Scientist: The starting design is a nanobody against methionine--tRNA ligase from the Patescibacteria group, possibly just one domain of the enzyme.

The target sequence is MTIKQKPNVSYDDFLKLDLRVGTIVSADDLENSNKLIKMIVDDGGDKRQIIAGIKKQYKVEDLVGKQVVFIANLEPREIAGLVSNGMILASHTGDDLPVVLIPERAVPDGSQIS

The nanobody sequence is QVKLEESGGGLVQAGGSLRLSCAASERPPGLHAMAWFRQAPGAEREFVAVILWTNDYTYYADSVKGRFTISRDNAKVTVYLQMNNLKREDTAVYFCAVTTRTGGIRRASRYSYWGQGTQVTVSS

Predicted structure:
Amino acid sequence: MTIKQKPNVSYDDFLKLDLRVGTIVSADDLENSNKLIKMIVDDGGDKRQIIAGIKKQYKVEDLVGKQVVFIANLEPREIAGLVSNGMILASHTGDDLPVVLIPERAVPDGSQIS
Amino acid sequence: QVKLEESGGGLVQAGGSLRLSCAASERPPGLHAMAWFRQAPGAEREFVAVILWTNDYTYYADSVKGRFTISRDNAKVTVYLQMNNLKREDTAVYFCAVTTRTGGIRRASRYSYWGQGTQVTVSS
């Protein structure tokens, strides 16, 4: 099966994305949700709330201390009555069982992605 | 290879204090966290405290919150555990551990380098 490629983007368009490494410094299950986890991500300059549908794949205990790749300049979204600022990047294949992207080894929080 | 050397253990009366130290022989590439675990006789090794090297966040087992404080000296690649108001149930061998992996920081299986341990004995 051939995966269809999206149209090309310019390098300048790519540069508009603020992709960084941050550490999940706290994580909480959302009561009454079987999908959502509320996280605080610290990128060395800011702490921000990010909400993601990864509960089927991750326990909150295993998320704390994890470094992740996230987009910092996504417009805020309301999810389950809470504000989510940015989005953690994850793989999405087949079963809709996302796996988060992490740096191969620990790097400084706030490290830029290119 | 990273070698970890713990010190500061000993015999102390209940209510007393001890300060443990653990020095790494070198900084491993991608050092993420240094942690303390403990093991009482006949029990499994349990998590005590961890400090993240990248951002200095600290996390504690519920049983030690408010009594123990983990800290570090980055230049010396050394972690400390200040243990106050010690109780008999704190008696254990205390192990220092290091990981370069992120996440699961309370799980012993995530840690690649371990010290040989230092005995802490709390008497009444």
């Amino acid at each position: 099966m051939t995966i269809k490629q999206k149209p090309n983007v310019s390098y300048d368009d790519f540069l508009k994305l603020d992709l960084r490494v941050g550490t999940i410094v706290s994580a909480d299950d959302l009561e009454n949700s079987n999908k959502l986890i509320k996280m605080i991500v610290d990128d060395g300059g800011d702490k921000r709330q990010i909400i993601a549908g990864i509960k089927k794949q991750y326990k909150v205990e295993d998320l704390v201390g994890k470094q992740v790749v996230f987009i910092a300049n996504l417009e805020p979204r309301e999810i389950a009555g809470l504000v989510s600022n940015g989005m953690i990047l994850a793989s999405h294949t087949g079963d809709d069982l996302p796996v988060v992207l992490i740096p191969e080894r620990a790097v400084p929080d706030g490290s830029q992605i290119s | 290879q990273v070698k970890l050397e713990e010190s500061g253990g000993g015999l102390v009366q209940a209510g007393g204090s001890l300060r443990l130290s653990c020095a790494a022989s070198e900084r491993p590439p991608g050092l993420h966290a240094m942690a303390w675990f403990r093991q009482a006789p006949g029990a499994e090794r349990e998590f005590v405290a961890v400090i993240l090297w990248t951002n200095d966040y600290t996390y504690y087992a519920d049983s030690v919150k408010g009594r123990f404080t983990i800290s570090r000296d980055n230049a010396k690649v050394t972690v400390y555990l200040q243990m106050n108001n010690l109780k008999r149930e704190d008696t254990a061998v205390y192990f220092c551990a290091v990981t370069t992996r992120t996440g699961g920081i309370r799980r012993a299986s995530r840690y690649s380098y371990w010290g040989q341990g230092t005995q802490v004995t709390v008497s009444s």

Numbering sequentially along each chain, with no antibody scheme, how does it sit?

Colleague: All three binding loops take part. In CDR1, His32 hydrogen-bonds to the backbone of target Gly65 and rests against target Ala106. In CDR2, Asn55 hydrogen-bonds to target Asp109, and Tyr57 to target Asp42 and Lys47. Tyr57 also leans on target Val25, while Tyr59 bonds to that valine's backbone and touches target Val64.

CDR3 follows the target's stretch from Asp62 to Gln67, through binder Thr102, Gly104, Ile105 and Arg107. The nanobody's Arg107 and Arg110 also lie near like charges, target Lys59 and Lys66 respectively. Every structure and outcome here comes from computation, not from an assay.

Scientist: Call the best design so far the template, and compare each new one with it. What do the swaps Gly103Asn and Gly104Lys do?

Colleague: They come out far behind in the prediction. In the template, Gly103 skims the target and Gly104 makes a backbone-to-backbone hydrogen bond with target Asp62. The new design has no reliable placement. Side chains may crowd this close approach or restrict the loop's shape, but either swap could be responsible.

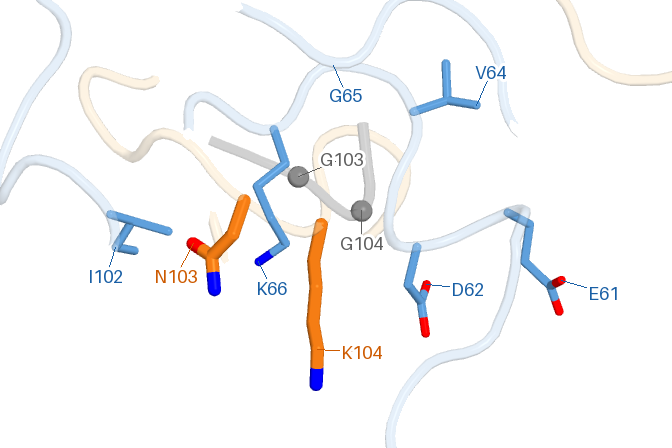
Gly103Asn and Gly104Lys near target Asp62, Gly65 and Lys66, with old side chains gray, new ones orange and target residues blue. Throughout, dashed lines are the polar contacts of just the one model drawn; the discussion ignores those that don't recur across predictions.

Scientist: What about Leu31Val with Asn55Thr?

Colleague: That design is predicted to bind worse. Position 31 only grazes target Ala106 either way, but Thr55 lacks the hydrogen bond Asn55 makes with target Asp109, perhaps because its polar group reaches less far. Binder His32 and Leu52 gain contact with target Gln67 and Gly65 respectively, apparently without making up the difference.

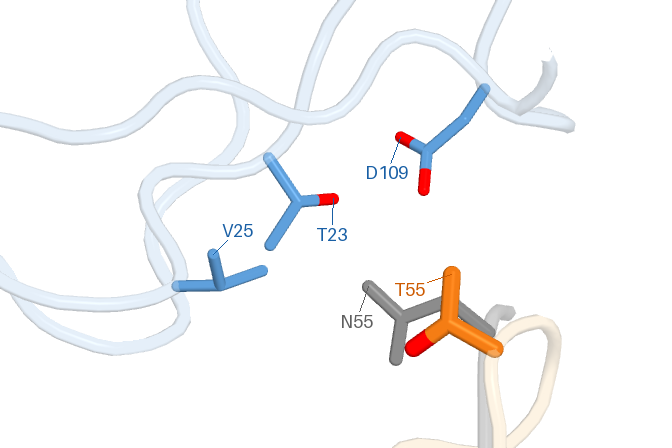
Asn55Thr with target Thr23, Val25 and Asp109.

Scientist: And Thr100Tyr with Gly103Phe?

Colleague: The pair is predicted to be very harmful. Both original CDR3 residues touch the target lightly, Thr100 at target Ala106 and Gly103 around target Gly65. With two aromatic rings added, the nanobody's position becomes uncertain. Crowding is plausible, though neither ring can be singled out.

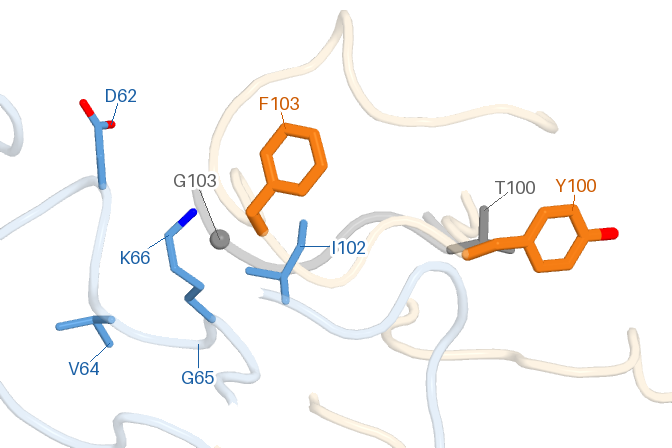
Gly103Phe and Thr100Tyr with target Val64, Gly65 and Lys66.

Scientist: How do Asn55Arg and Gly103Tyr fare?

Colleague: They are predicted to be harmless, about level with the template, which stays. Arg55 replaces the hydrogen bond to target Asp109 with salt bridges to both Asp109 and Asp42, and Tyr103 lies against target Lys66 and Ile102. But binder Thr102 rearranges its bonding and leaves target Lys66, and binder Gly104 loses its bond to target Asp62. Gains and losses may cancel. Evidently a ring can fit at 103 in some settings.

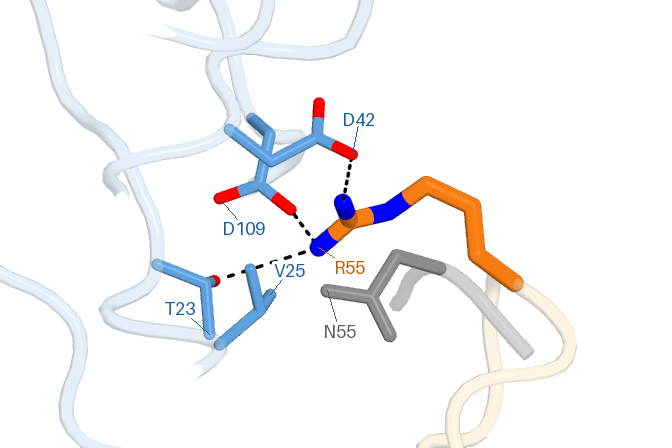
Asn55Arg with target Asp42 and Asp109.

Scientist: What happens with Ile105Thr and Arg107Tyr?

Colleague: Predicted binding is much worse. In the template, Ile105 covers target Val64 and Gly65, and Arg107 forms a salt bridge with target Asp62. The new design cannot be placed with confidence. Giving up a hydrophobic contact and a charge pair probably outweighs any relief from repulsion by target Lys59.

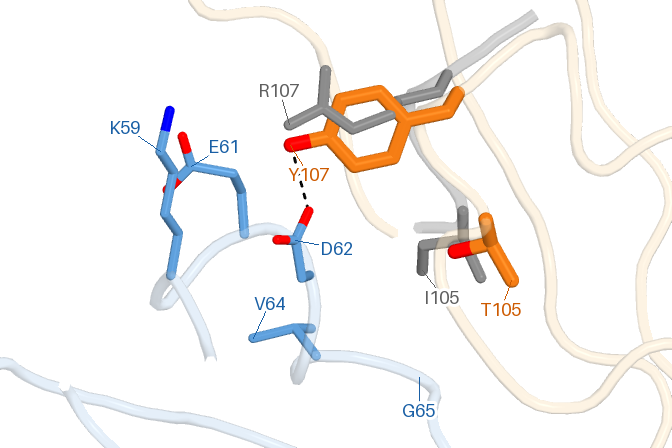
Arg107Tyr and Ile105Thr with target Lys59, Asp62 and Val64.

Scientist: Take Thr54Ser with Gly103Leu.

Colleague: That comes out behind in the prediction, with no dependable binding arrangement. Thr54, in CDR2, originally brushes the target around Ala106 and Asp109, and Gly103 is likewise only lightly engaged. Serine removes a methyl group and leucine adds bulk, but the contacts don't show which matters.

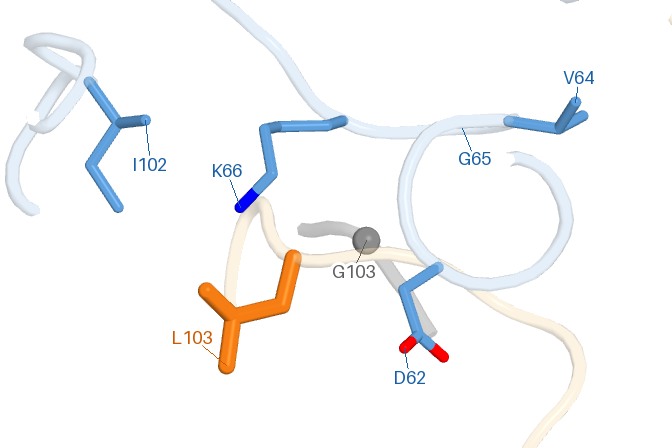
Gly103Leu with target Asp62, Gly65 and Lys66.

Scientist: What does Thr102Ile do alone?

Colleague: It is predicted to be helpful, and this design becomes the template. Thr102 sits against target Lys66, Gln67 and Ala106, hydrogen-bonding to the Gln67 backbone. Isoleucine gives up that bond, keeps those neighbours and also reaches the target's own Ile102 and Arg105. The wider nonpolar contact seems to pay, even though binder Gly104 loses its bond to target Asp62 and binder Ile105 eases away from target Gly65.

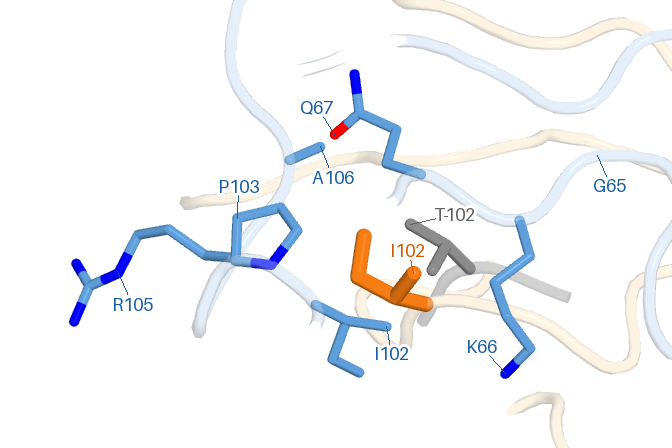
Thr102Ile with target Lys66, Gln67, Ile102, Arg105 and Ala106.

Scientist: On that template, what about Thr54Ile and Ile105Gln?

Colleague: Together they fall far behind in the prediction, and no clear docking emerges. Both positions make only glancing contact beforehand, Thr54 near target Asp109 and Ile105 at target Val64 and Gly65. Losing a hydroxyl near an acid could hurt, as could putting an amide beside a valine, but those are guesses.

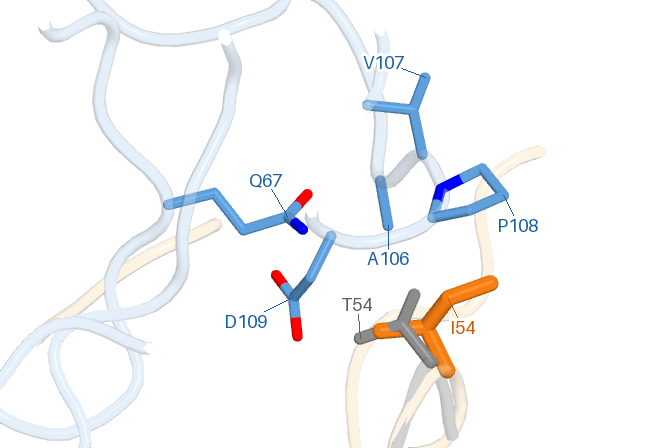
Thr54Ile with target Gln67, Ala106, Val107 and Asp109.

Scientist: And Leu52Gly by itself?

Colleague: It is predicted to be very harmful. In this template, Leu52 of CDR2 presses against target Gly65, and without it the modelled complex is unreliable. A target glycine offers exposed backbone for a binder side chain to cover, so removing the leucine probably leaves a gap. It may also loosen CDR2.

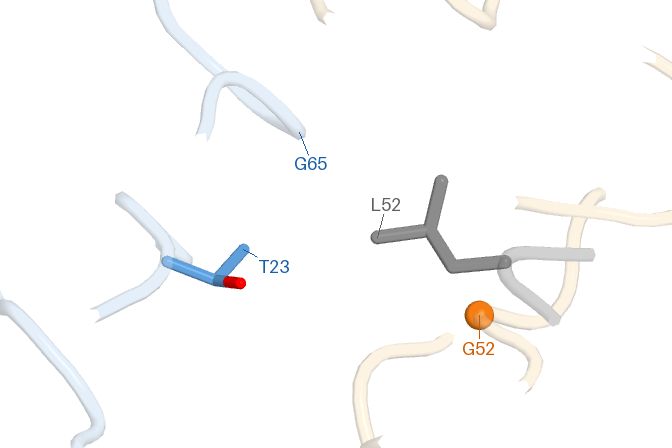
Leu52Gly with target Thr23 and Gly65.

Scientist: How about Thr54Val with Gly103Glu?

Colleague: The design is predicted to bind far worse. Thr54 has only light contacts, Gly103 just grazes target Lys66, and the swapped version finds no convincing position. Glutamate might seem a natural partner for that lysine, but target Asp62 is also in the area. Valine keeps threonine's shape without its hydroxyl. The contacts don't settle the cause.

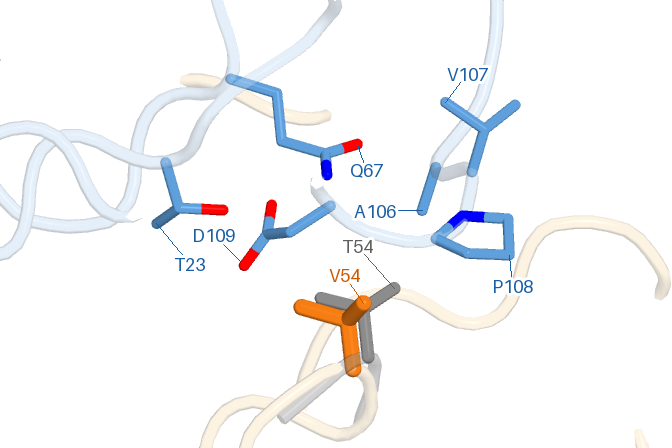
Thr54Val with target Thr23, Gln67 and Asp109.

Scientist: What comes of His32Phe and Ile102Ser?

Colleague: They come out ahead in the prediction, giving a new template. Phe32 trades histidine's hydrogen bond to target Gly65 for ring contact across target Gly65, Gln67 and Ala106. Ser102 covers less surface than isoleucine, but stays against target Lys66 and Gln67 and restores the bond to the Gln67 backbone.

Binder Gly103 and Gly104 now bond backbone to backbone with target Gly65 and Asp62 respectively, and binder Ile105 returns to target Gly65. The loop seems to settle closer, though the credit belongs to the pair.

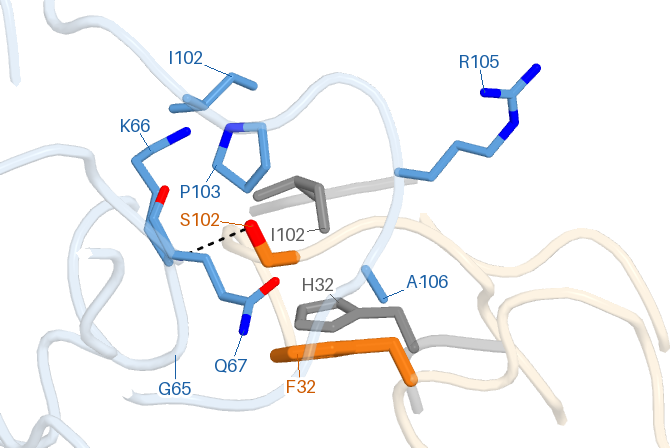
Ile102Ser and His32Phe with target Gly65, Lys66, Gln67 and Ala106.

Scientist: From there, what do Phe32Trp and Arg107Asn do?

Colleague: They leave the design far behind in the prediction. Trp32 keeps phenylalanine's contact with target Gln67 and Ala106 and hydrogen-bonds to the backbone of target Gly65. Asn107, shorter and neutral, loses arginine's salt bridge to target Asp62 and makes no lasting contact. That loss is the likelier cause, although the larger ring may contribute.

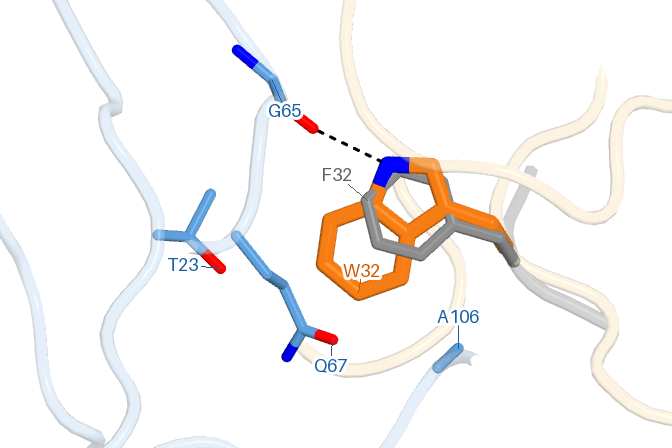
Phe32Trp with target Gly65, Gln67 and Ala106.

Scientist: And Phe32Leu alone?

Colleague: That swap is predicted to be very harmful. Phenylalanine's spread over target Gly65, Gln67 and Ala106 gives way to an ill-defined complex. Histidine, phenylalanine and tryptophan all hold a position here, which suggests this surface suits a flat ring and that hydrophobicity alone is not enough.

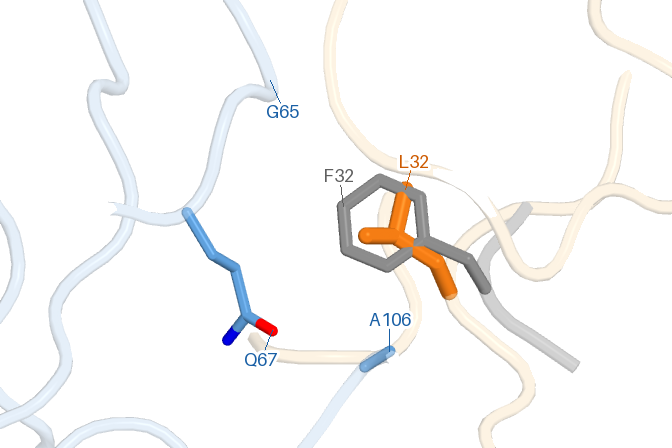
Phe32Leu with target Gly65, Gln67 and Ala106.

Scientist: What about Gly104Ser with Ala108Val?

Colleague: This design is predicted to bind better and becomes the template. Ser104 keeps glycine's backbone bond to target Asp62 and adds another hydrogen bond to the same residue, a good use of a small hydroxyl beside an acid. Position 108 has no persistent target contact as either alanine or valine. Serine is the visible explanation, but valine could help shape the loop.

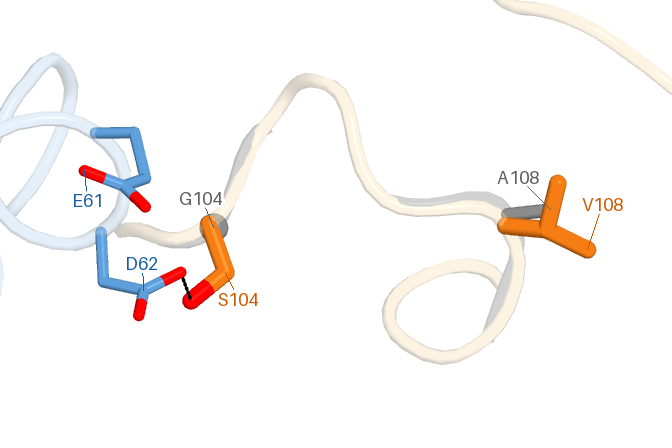
Gly104Ser and Ala108Val with target Glu61 and Asp62.

Scientist: How do Tyr57Asn and Ser104Gly compare?

Colleague: They are predicted to bind much worse, with no trustworthy placement. Tyr57 lies against target Val25 and Asp42 and hydrogen-bonds to target Asp42 and Lys47; asparagine has neither its ring nor its reach. Reverting Ser104 also removes the means of making the extra bond to target Asp62. Since earlier templates dock with Gly104, the tyrosine is the stronger suspect.

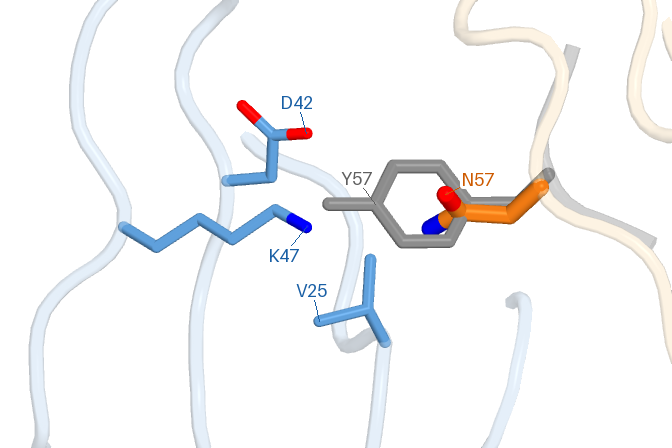
Tyr57Asn with target Val25, Asp42 and Lys47.

Scientist: What of Asn55Thr with Ser102Tyr?

Colleague: The prediction puts them far behind. The template has Asn55 bonded to target Asp109 and Ser102 tucked against target Lys66 and Gln67, whereas this design has no well-defined fit. Thr55 misses that aspartate bond in the earlier design, and tyrosine may be too large for serine's place, so both could contribute.

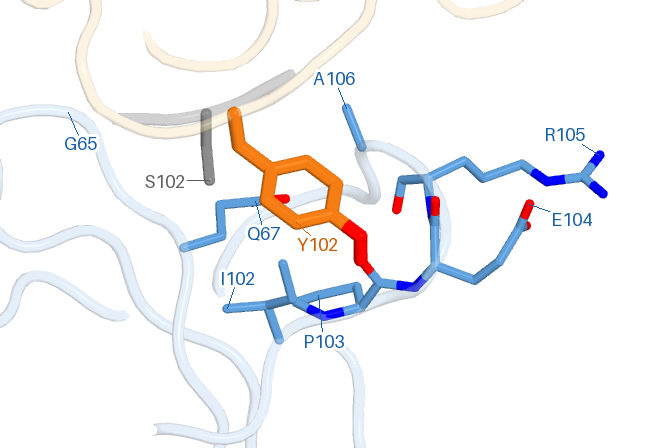
Ser102Tyr with target Gln67, Ile102, Arg105 and Ala106.

Scientist: And Ser102Arg on its own?

Colleague: It is predicted to be very harmful. Serine's snug contact and its bond to the backbone of target Gln67 are replaced by an uncertain interface. Threonine, isoleucine and serine all fit here, so arginine may be too long, and its positive charge probably sits badly near target Lys66.

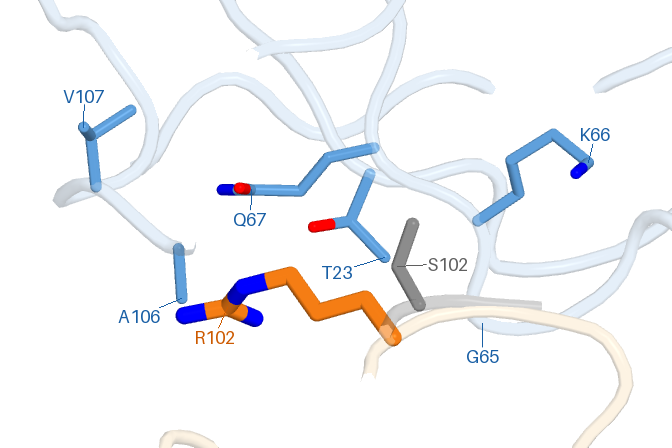
Ser102Arg with target Lys66, Gln67 and Ala106.

Scientist: What do Gly103Trp and Ser104Met do?

Colleague: Predicted binding becomes far worse. The original residues hold the loop's backbone against target Gly65 and Asp62, and the new design has no credible docking. Two large side chains may prevent that approach, and methionine cannot replace serine's hydroxyl.

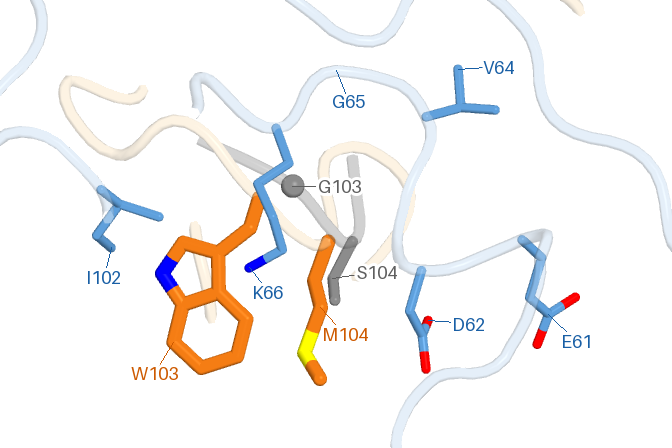
Gly103Trp and Ser104Met with target Asp62, Gly65 and Lys66.

Scientist: And Gly103Ala with Ile105Phe?

Colleague: These come out far behind in the prediction, and the nanobody's placement is unresolved. In the template, Gly103 bonds to the backbone of target Gly65 while Ile105 covers target Val64 and Gly65. Even a methyl might disturb the loop, or the ring might be the wrong shape; the pair doesn't distinguish them.

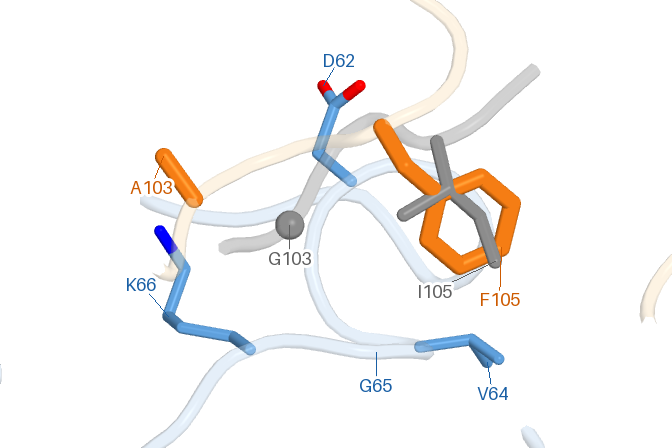
Ile105Phe and Gly103Ala with target Val64, Gly65 and Lys66.

Scientist: Which design is best overall?

Colleague: The one carrying His32Phe, Thr102Ser (by way of isoleucine), Gly104Ser and Ala108Val. It is predicted to bind far better than the start, with moderate confidence in the modelled interface.

Its sequence is QVKLEESGGGLVQAGGSLRLSCAASERPPGLFAMAWFRQAPGAEREFVAVILWTNDYTYYADSVKGRFTISRDNAKVTVYLQMNNLKREDTAVYFCAVTTRSGSIRRVSRYSYWGQGTQVTVSS

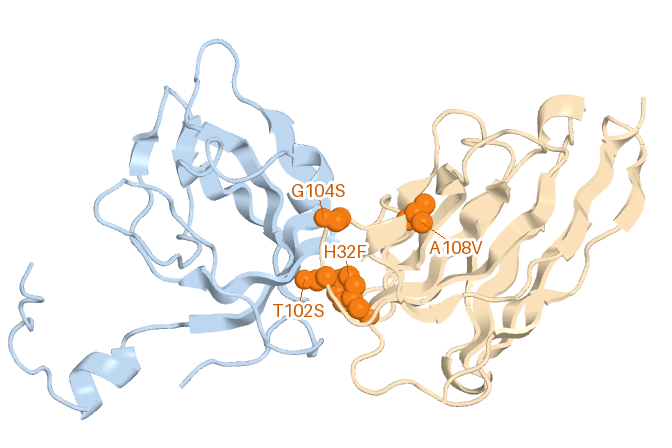
The whole final complex, with the target pale blue, the binder pale orange and side chains that differ from the start as orange spheres.

Scientist: So what does this target want from a binder?

Colleague: The predictions favor close cover of the target's stretch from Asp62 to Gln67. On the binder, that means a flat ring at 32 and a compact, uncharged residue at 102, with phenylalanine and serine the best pairing seen. Gly103 and Ser104 supply backbone hydrogen bonds, Ile105 covers target Val64 and Gly65, and a positive side chain at 107 pairs with target Glu61 and Asp62.

In CDR2, they favor keeping Leu52, a hydrogen-bond donor at 55 that reaches target Asp109, and Tyr57 and Tyr59 around target Val25, although Tyr59 is never varied.

The clearest things to avoid are glycine at 52, leucine at 32 and arginine at 102, each predicted to be very harmful alone. Paired swaps also argue, less firmly, against large side chains at 104, most replacements at 103, changing Thr54 or Ile105, shortening Tyr57 and removing the charge at 107.